# Designing a minibinder for a LytTr domain

The target is a LytTr DNA-binding domain-containing protein from Bacillaceae.

Target sequence: MPVPYEEVMFLEAHNRKTWVQSERGTGTHKFTLSEVEFHLPEEMFLRCHRSYIINVNYIVEIQPDSHSTFLLVMKDGTKIPVSQTYASQFRRILSF

Starting binder sequence: SEEERQARKLERLLARRIAEAAGVSVEVVERAMRRGISAAEVLRRLRRRGYVLSGVRLNRRRSGNGRTPSLRIRRRSEAAAAQ

Predicted structure:
Amino acid sequence: MPVPYEEVMFLEAHNRKTWVQSERGTGTHKFTLSEVEFHLPEEMFLRCHRSYIINVNYIVEIQPDSHSTFLLVMKDGTKIPVSQTYASQFRRILSF
Amino acid sequence: SEEERQARKLERLLARRIAEAAGVSVEVVERAMRRGISAAEVLRRLRRRGYVLSGVRLNRRRSGNGRTPSLRIRRRSEAAAAQ
Repeated sequence: MPVPYEEVMFLEAHNRKTWVQSERGTGTHKFTLSEVEFHLPEEMFLRCHRSYIINVNYIVEIQPDSHSTFLLVMKDGTKIPVSQTYASQFRRILSF
Repeated sequence: SEEERQARKLERLLARRIAEAAGVSVEVVERAMRRGISAAEVLRRLRRRGYVLSGVRLNRRRSGNGRTPSLRIRRRSEAAAAQ
């Protein structure tokens, strides 16, 4: 049974595999992260790093990590980095 | 560009979560953010109007010299499913 998208917290490219972290546990996907991104619902998923796609519904906190980057804290406590390529989007949204 | 597309996507998704937490129209929040009003500014304006934003919060500081706040967001369905 495939895991429903609603239960996927994030995907990670690691060790030449695409890992799927969900409420049901850890799985793998046959496609690369870039390929999987094409199939994911755009209203749920966001690429924040070349190695991560996150489900925005599972973000519980957005923390500044350094002067110009951020960490996304997921429901399971995992902290996912936002790379410099994507940091400006988060900065605009959180700017003060 | 891809960067711009991702930025608009993030803004839309975050606007929806803010609106749900505040009990206001998603369209109102989306319009504000499309105009470049930051999430922090939207939240500040809603608090001034008396909205209770228990599902979305800016934590101004625990970071010592870090002046940039963190944004805490409660997932809407998690409160019901956390049994």

All structures here are computed, and the effect of each substitution is likewise a prediction rather than a measurement.

## The first helix and its neighbors

Problem: In the starting binder, R17 hydrogen-bonds to the backbone of target V56 and I59, A40 rests against target F96, and R75 lies on target N57 and Y58. Is R17E/A40M/R75L predicted to bind better, worse or equivalently?

Solution: Far worse, and the model cannot place the variant with confidence. Glutamate cannot donate arginine's hydrogen bonds, which may matter, but the three effects cannot be separated. The starting design stays.

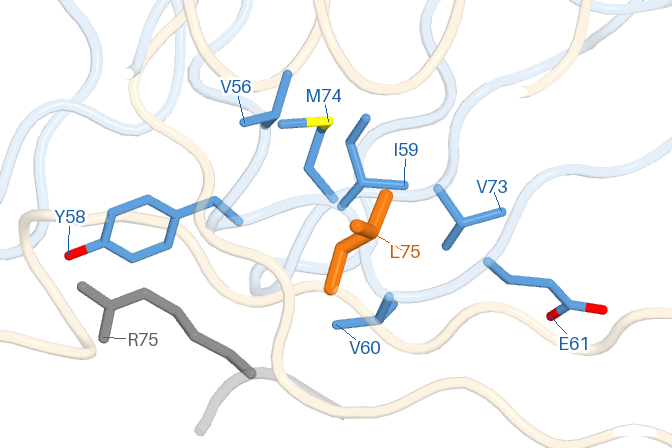
R75L near target Y58, I59 and V60, with the variant overlaid on the earlier pose, the old side chain gray, the new one orange and target residues blue. Dashes in these pictures mark polar contacts in a single prediction; the text follows the consensus of the predictions, so the two can differ.

Problem: L13, in the binder's first helix, contacts target E43 and V56. Is L13Y expected to be a poorer binder than the starting design?

Solution: Yes, it is predicted to be much poorer, with no reliable bound position. Tyrosine's extra length or polar hydroxyl may fit badly here, though no contacts are available to confirm this.

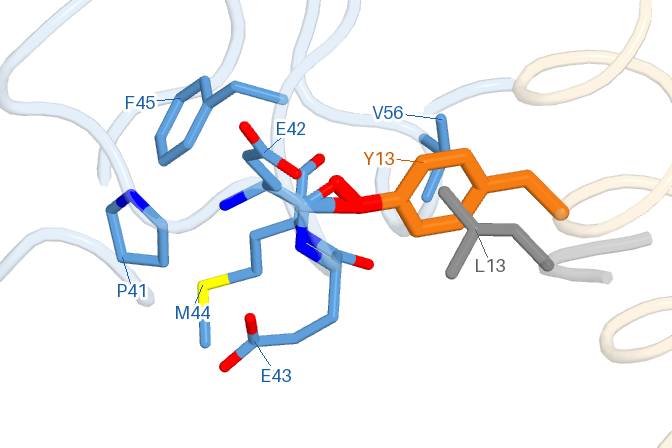
L13Y with target E42, E43, F45 and V56.

Problem: L13F/A39V changes that same leucine along with binder A39, which shares a backbone hydrogen bond with target I93 from the third helix. Does predicted binding go up, go down or stay flat?

Solution: Up, by a large margin. F13 sits against target V56, while V39 keeps the backbone bond and adds packing on target I93 and L94. Better burial of nonpolar surface is a likely reason, though neither substitution is tested alone. Both carry forward in the best design so far.

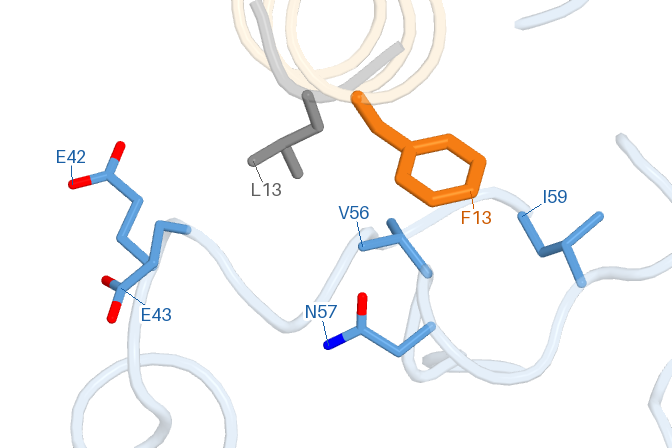
L13F with target E43, V56, N57 and I59.

Problem: Early in the binder's first helix, E3 lies against target T85 and Y86, and A7 against target Q89 and F90. Is E3S/A7L expected to enhance or reduce affinity?

Solution: It is expected to reduce it, so the pair is dropped. S3 keeps only target Y86, and L7 meets target Q89 and I93 but leaves F90. Leucine may be too bulky for this close approach between helices, or serine too short.

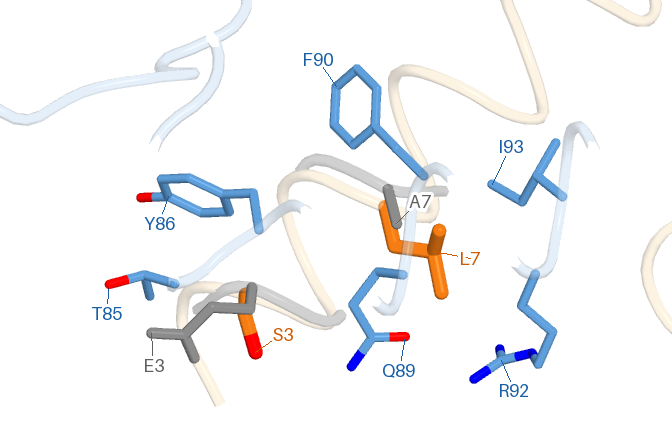
E3S/A7L with target T85, Y86, Q89, F90 and I93.

## Around target K75 and the helical face

Problem: E78, in the binder's fourth helix, only grazes target K75. Does E78D cost any predicted binding?

Solution: No, the model shows a gain. D78 forms a salt bridge with target K75. Since the charge is unchanged, the shorter side chain probably positions it better. E78D joins the best design so far.

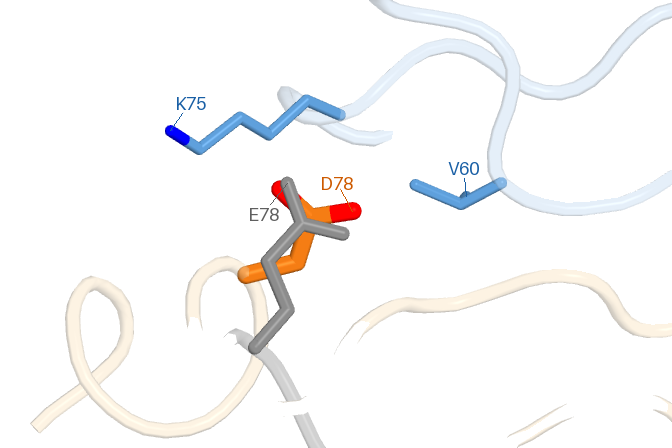
E78D with target V60 and K75.

Problem: Binder E3 now touches target Y86, A40 brushes target L94 and S95, and loop residue R74 packs on target V60 and shares a backbone hydrogen bond with it. Is E3Q/A40G/R74N predicted to bind more tightly, more loosely or the same?

Solution: About the same in the prediction. Q3 covers target T85 and Y86, G40 makes a backbone hydrogen bond with target S95, and N74 has no lasting contact. Gains and losses may cancel, and the variant is not kept.

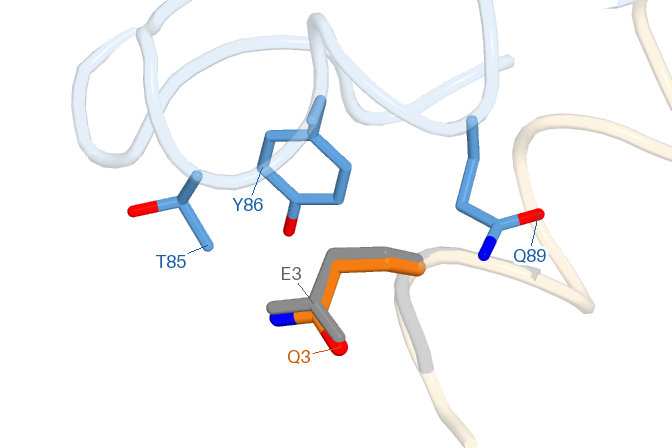
E3Q with target T85, Y86 and Q89.

Problem: L14, in the binder's first helix, rests on target I62. Evaluate L14I: a better, worse or equivalent predicted binder?

Solution: A far worse one in the model. I14 still touches target I62 and also reaches I93, but binder E4 and A7 lose contact with target Q89 and F90, respectively. Isoleucine branches next to the backbone and suits helices less well than leucine, so it may disturb how this helix sits. L14 stays.

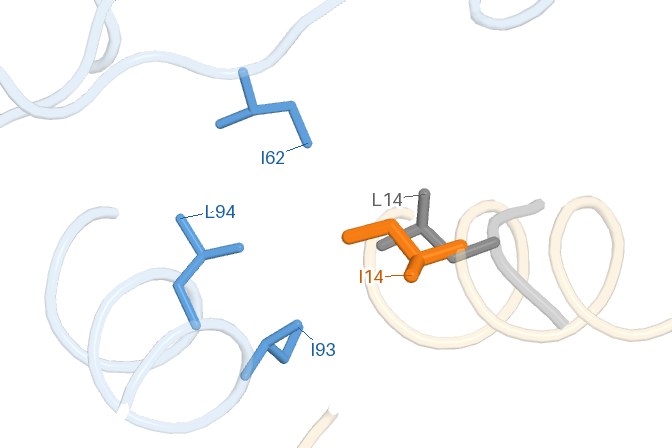
L14I with target I62, I93 and L94.

Problem: Binder E4 contacts target Q89, A40 lightly touches target L94 and S95, and R75 skims target N57. Is E4Q/A40L/R75K expected to bind more poorly than the best design so far?

Solution: Yes, predicted binding is far poorer, and the variant is discarded. Q4 loses its contact and L40 adds little. The new lysine forms a salt bridge with target E23 and packs on target Y58, but also presses against the target's own K75. Repulsion could contribute, although no substitution is isolated.

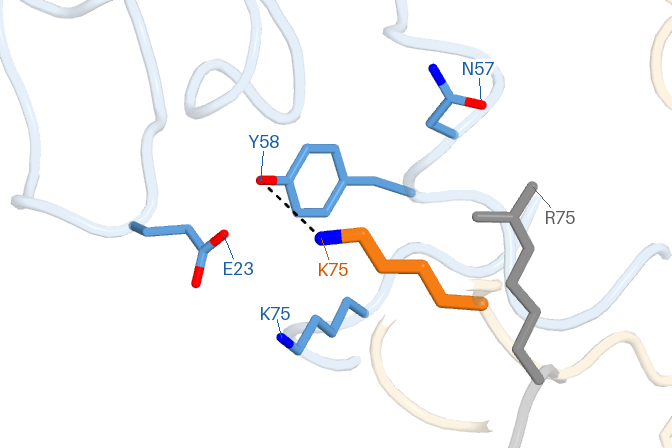
Binder R75K with target E23, N57, Y58 and K75.

Problem: Along the binder's first helix, E3 meets target Y86, R16 grazes target E43, and R17 grazes target N57 and I59. With E3N/R16Q/R17K, is predicted binding up, down or flat?

Solution: Down in the model. N3 gains a hydrogen bond to the backbone of target T85, but neither Q16 nor K17 holds a contact. The arginines' long reach may be worth more than their light contacts suggest. None of these substitutions is kept.

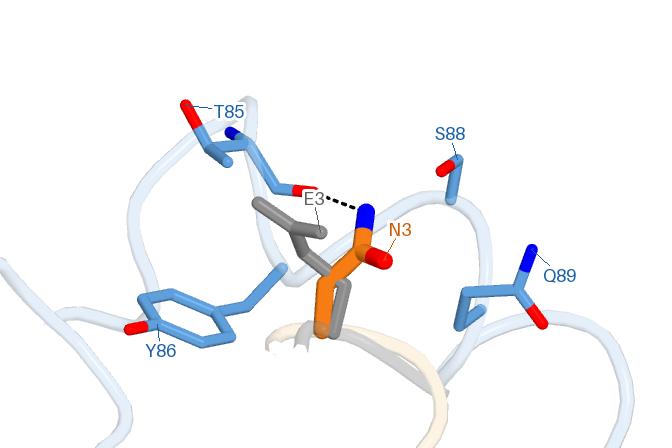
E3N with target T85, Y86, S88 and Q89.

## The second strand and adjoining loops

Problem: T68, in the binder's second strand, lies against target P64. Should T68S be expected to enhance or reduce affinity?

Solution: It is expected to do neither. S68 keeps the contact with target P64, which suggests that threonine's methyl group adds little. T68 is retained.

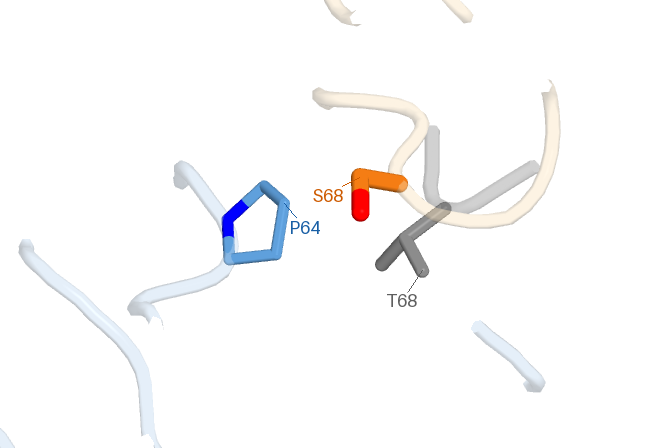
T68S with target P64.

Problem: Binder E11 packs against target I93, A40 makes glancing contact with target L94 and S95, and P69, in the second strand, leans on target F96. Does E11R/A40V/P69Y cost anything in predicted binding?

Solution: No, binding is predicted to improve. R11 stays on target I93, V40 settles against target S95, and Y69 meets target F96. Binder R17 also gains a hydrogen bond to target N57. Aromatic packing and a snugger fit at the target's tail are plausible reasons, but the credit belongs to the group. All three enter the best design so far.

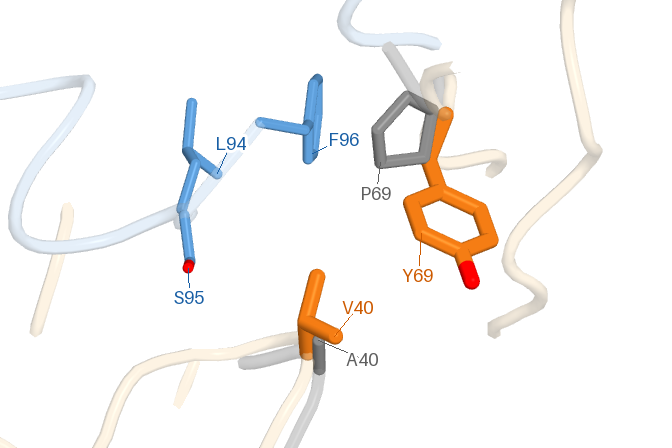
A40V/P69Y with target L94, S95 and F96.

Problem: Binder loop residue R74 no longer has a persistent target contact. What is the verdict on R74Y: tighter, looser or the same predicted binding?

Solution: Essentially the same in the model. Y74 does not engage the target either, so this side chain probably matters little to the interface. R74 remains.

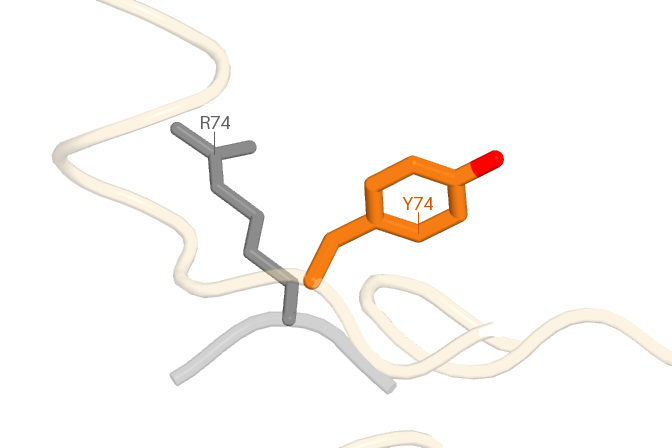
R74Y, with no target residue near enough to draw.

## The first helix and the strand edge

Problem: Binder A7 nestles against target Q89 and F90. Is A7N predicted to give a better, worse or equivalent binder?

Solution: A much worse predicted binder. N7 only brushes target Q89, R92 and I93. Binder E3 also leaves target T85 and Y86, and binder R5 loses its salt bridge with target E37. As with leucine earlier, a larger side chain may push the helix out of place, and asparagine is also a poor helix former. A7 stays.

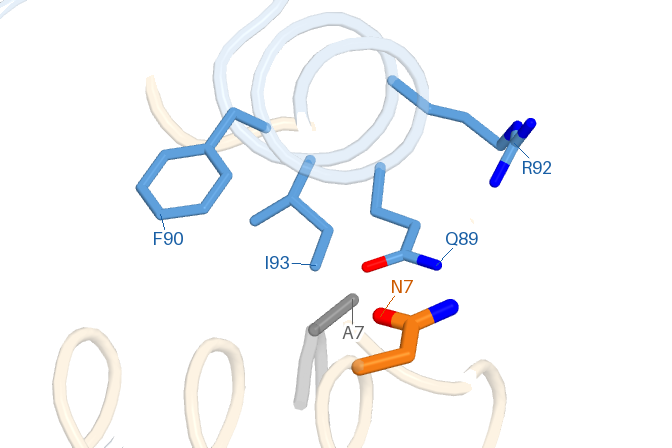
A7N with target Q89, F90, R92 and I93.

Problem: Binder E3 lies across target T85 and Y86, while R74 has no stable partner. Is E3L/R74Y expected to be a poorer binder than the best design so far?

Solution: No, it is predicted to be equivalent and is not adopted. L3 covers the same target residues, and Y74 again makes no lasting contact. Position 3 apparently does not need a negative charge.

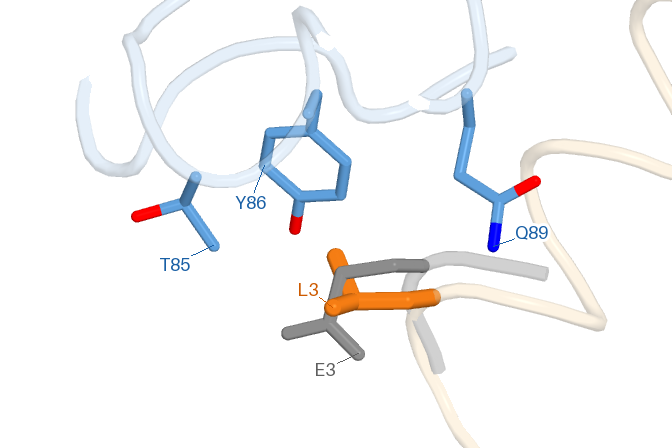
E3L with target T85, Y86 and Q89.

Problem: Binder E3 contacts target T85 and Y86, R12 in the first helix has no regular target contact, and T68 touches target P64. Does E3Y/R12H/T68I send predicted binding up or down, or leave it flat?

Solution: Sharply down in the model, so the variant is dropped. Y3 and I68 keep the same partners, and H12 finds none. Binder L14 slips off target I62, but that also happens with E3L/R74Y at no predicted cost. The contacts do not explain this loss.

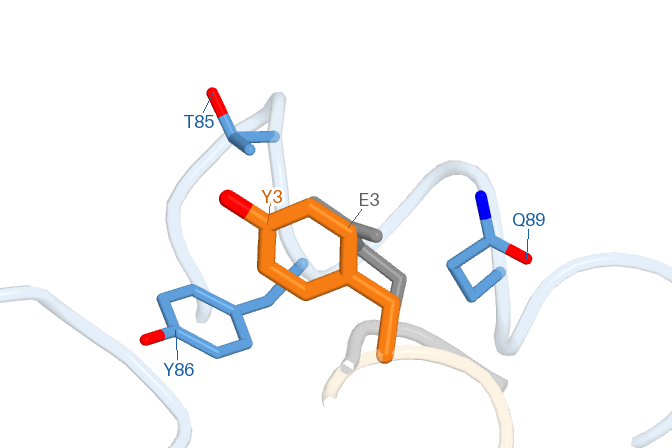
E3Y with target T85, Y86 and Q89.

Problem: N65, in a binder loop, holds no contact with the target. Is N65D expected to raise or lower affinity?

Solution: Neither is expected. D65 also stays clear of the target, so its added charge probably has nothing to act on. N65 is kept.

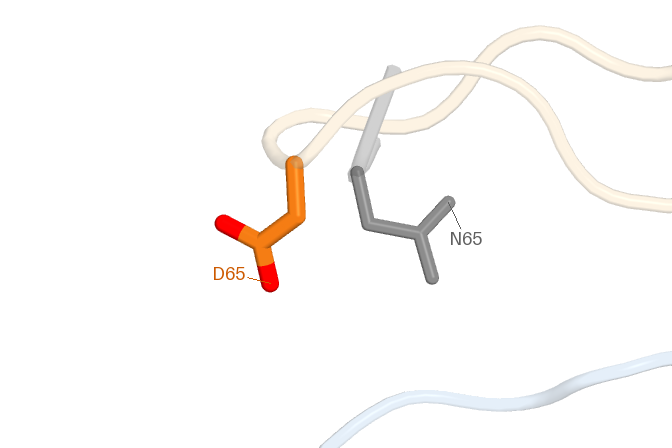
N65D, with the earlier binder overlaid on the new pose and no target residue near enough to draw.

Problem: R61, in the binder's first strand, rests on target P64. L71, in the second, shares a backbone hydrogen bond with target I62 and packs against target I62 and F96. Does R61H/L71F cost any predicted binding?

Solution: Yes, the predicted loss is large. H61 leaves target P64 and only skims target E61. F71 keeps its contacts with target I62 but loses F96. The ring may fit poorly where leucine bridges those residues, though R61H could be equally responsible. Neither is kept.

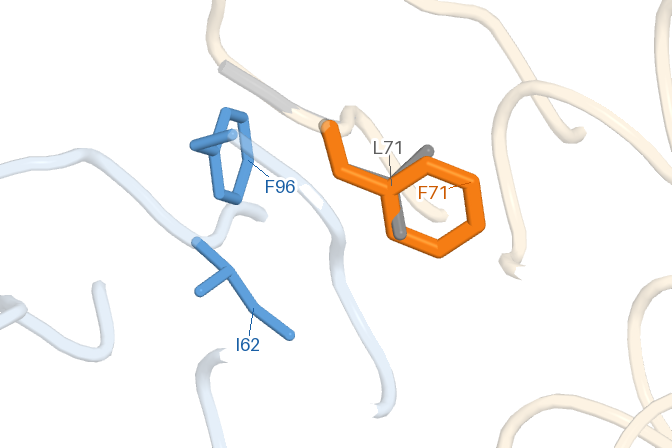
L71F with target I62 and F96.

## What the target asks of a binder

The best design overall carries E11R/L13F/A39V/A40V/P69Y/E78D and is predicted to bind far better than the starting design, with a confidently modelled interface.

Final binder sequence: SEEERQARKLRRFLARRIAEAAGVSVEVVERAMRRGISVVEVLRRLRRRGYVLSGVRLNRRRSGNGRTYSLRIRRRSDAAAAQ

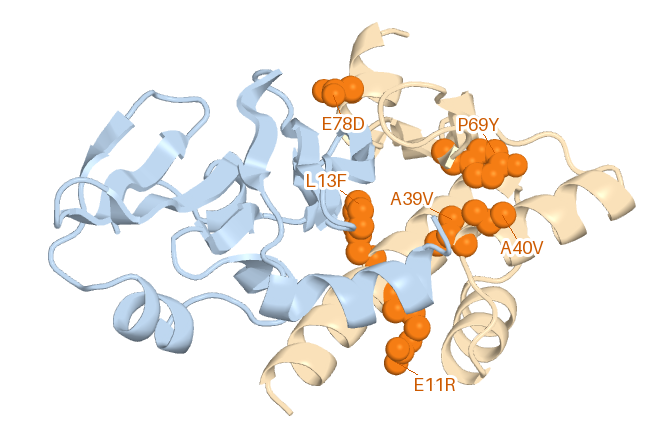
The final complex, with the target pale blue, the binder pale orange and side chains that differ from the start shown as orange spheres.

The predictions favor a first helix that fits closely against the target. It needs a small A7 at target Q89 and F90, with nonpolar L10 on target L46 and F90, F13 on target V56, and L14 on target I62. Polar binder residues border this patch: R5 pairs with target E37 and E42, Q6 bonds to target E37 and R47, and R17 bonds to target N57.

They also favor a strand running along target V60 to I62, held by backbone hydrogen bonds from binder L71 and I73, with binder S70 and R72 engaging target E61. Near the target's tail, binder V39, V40, Y69 and L71 cover target I93 to F96. Aspartate is preferred to glutamate at binder position 78, although its salt bridge is not among the final model's contacts.

Binder positions 65 and 74 tolerate the substitutions tried, as do position 3 with glutamine or leucine and position 68 with serine. The predictions argue most clearly against asparagine at binder position 7, tyrosine at 13 and isoleucine at 14. Replacing binder R17, L71 or R75 also looks risky, though that evidence comes only from combined substitutions.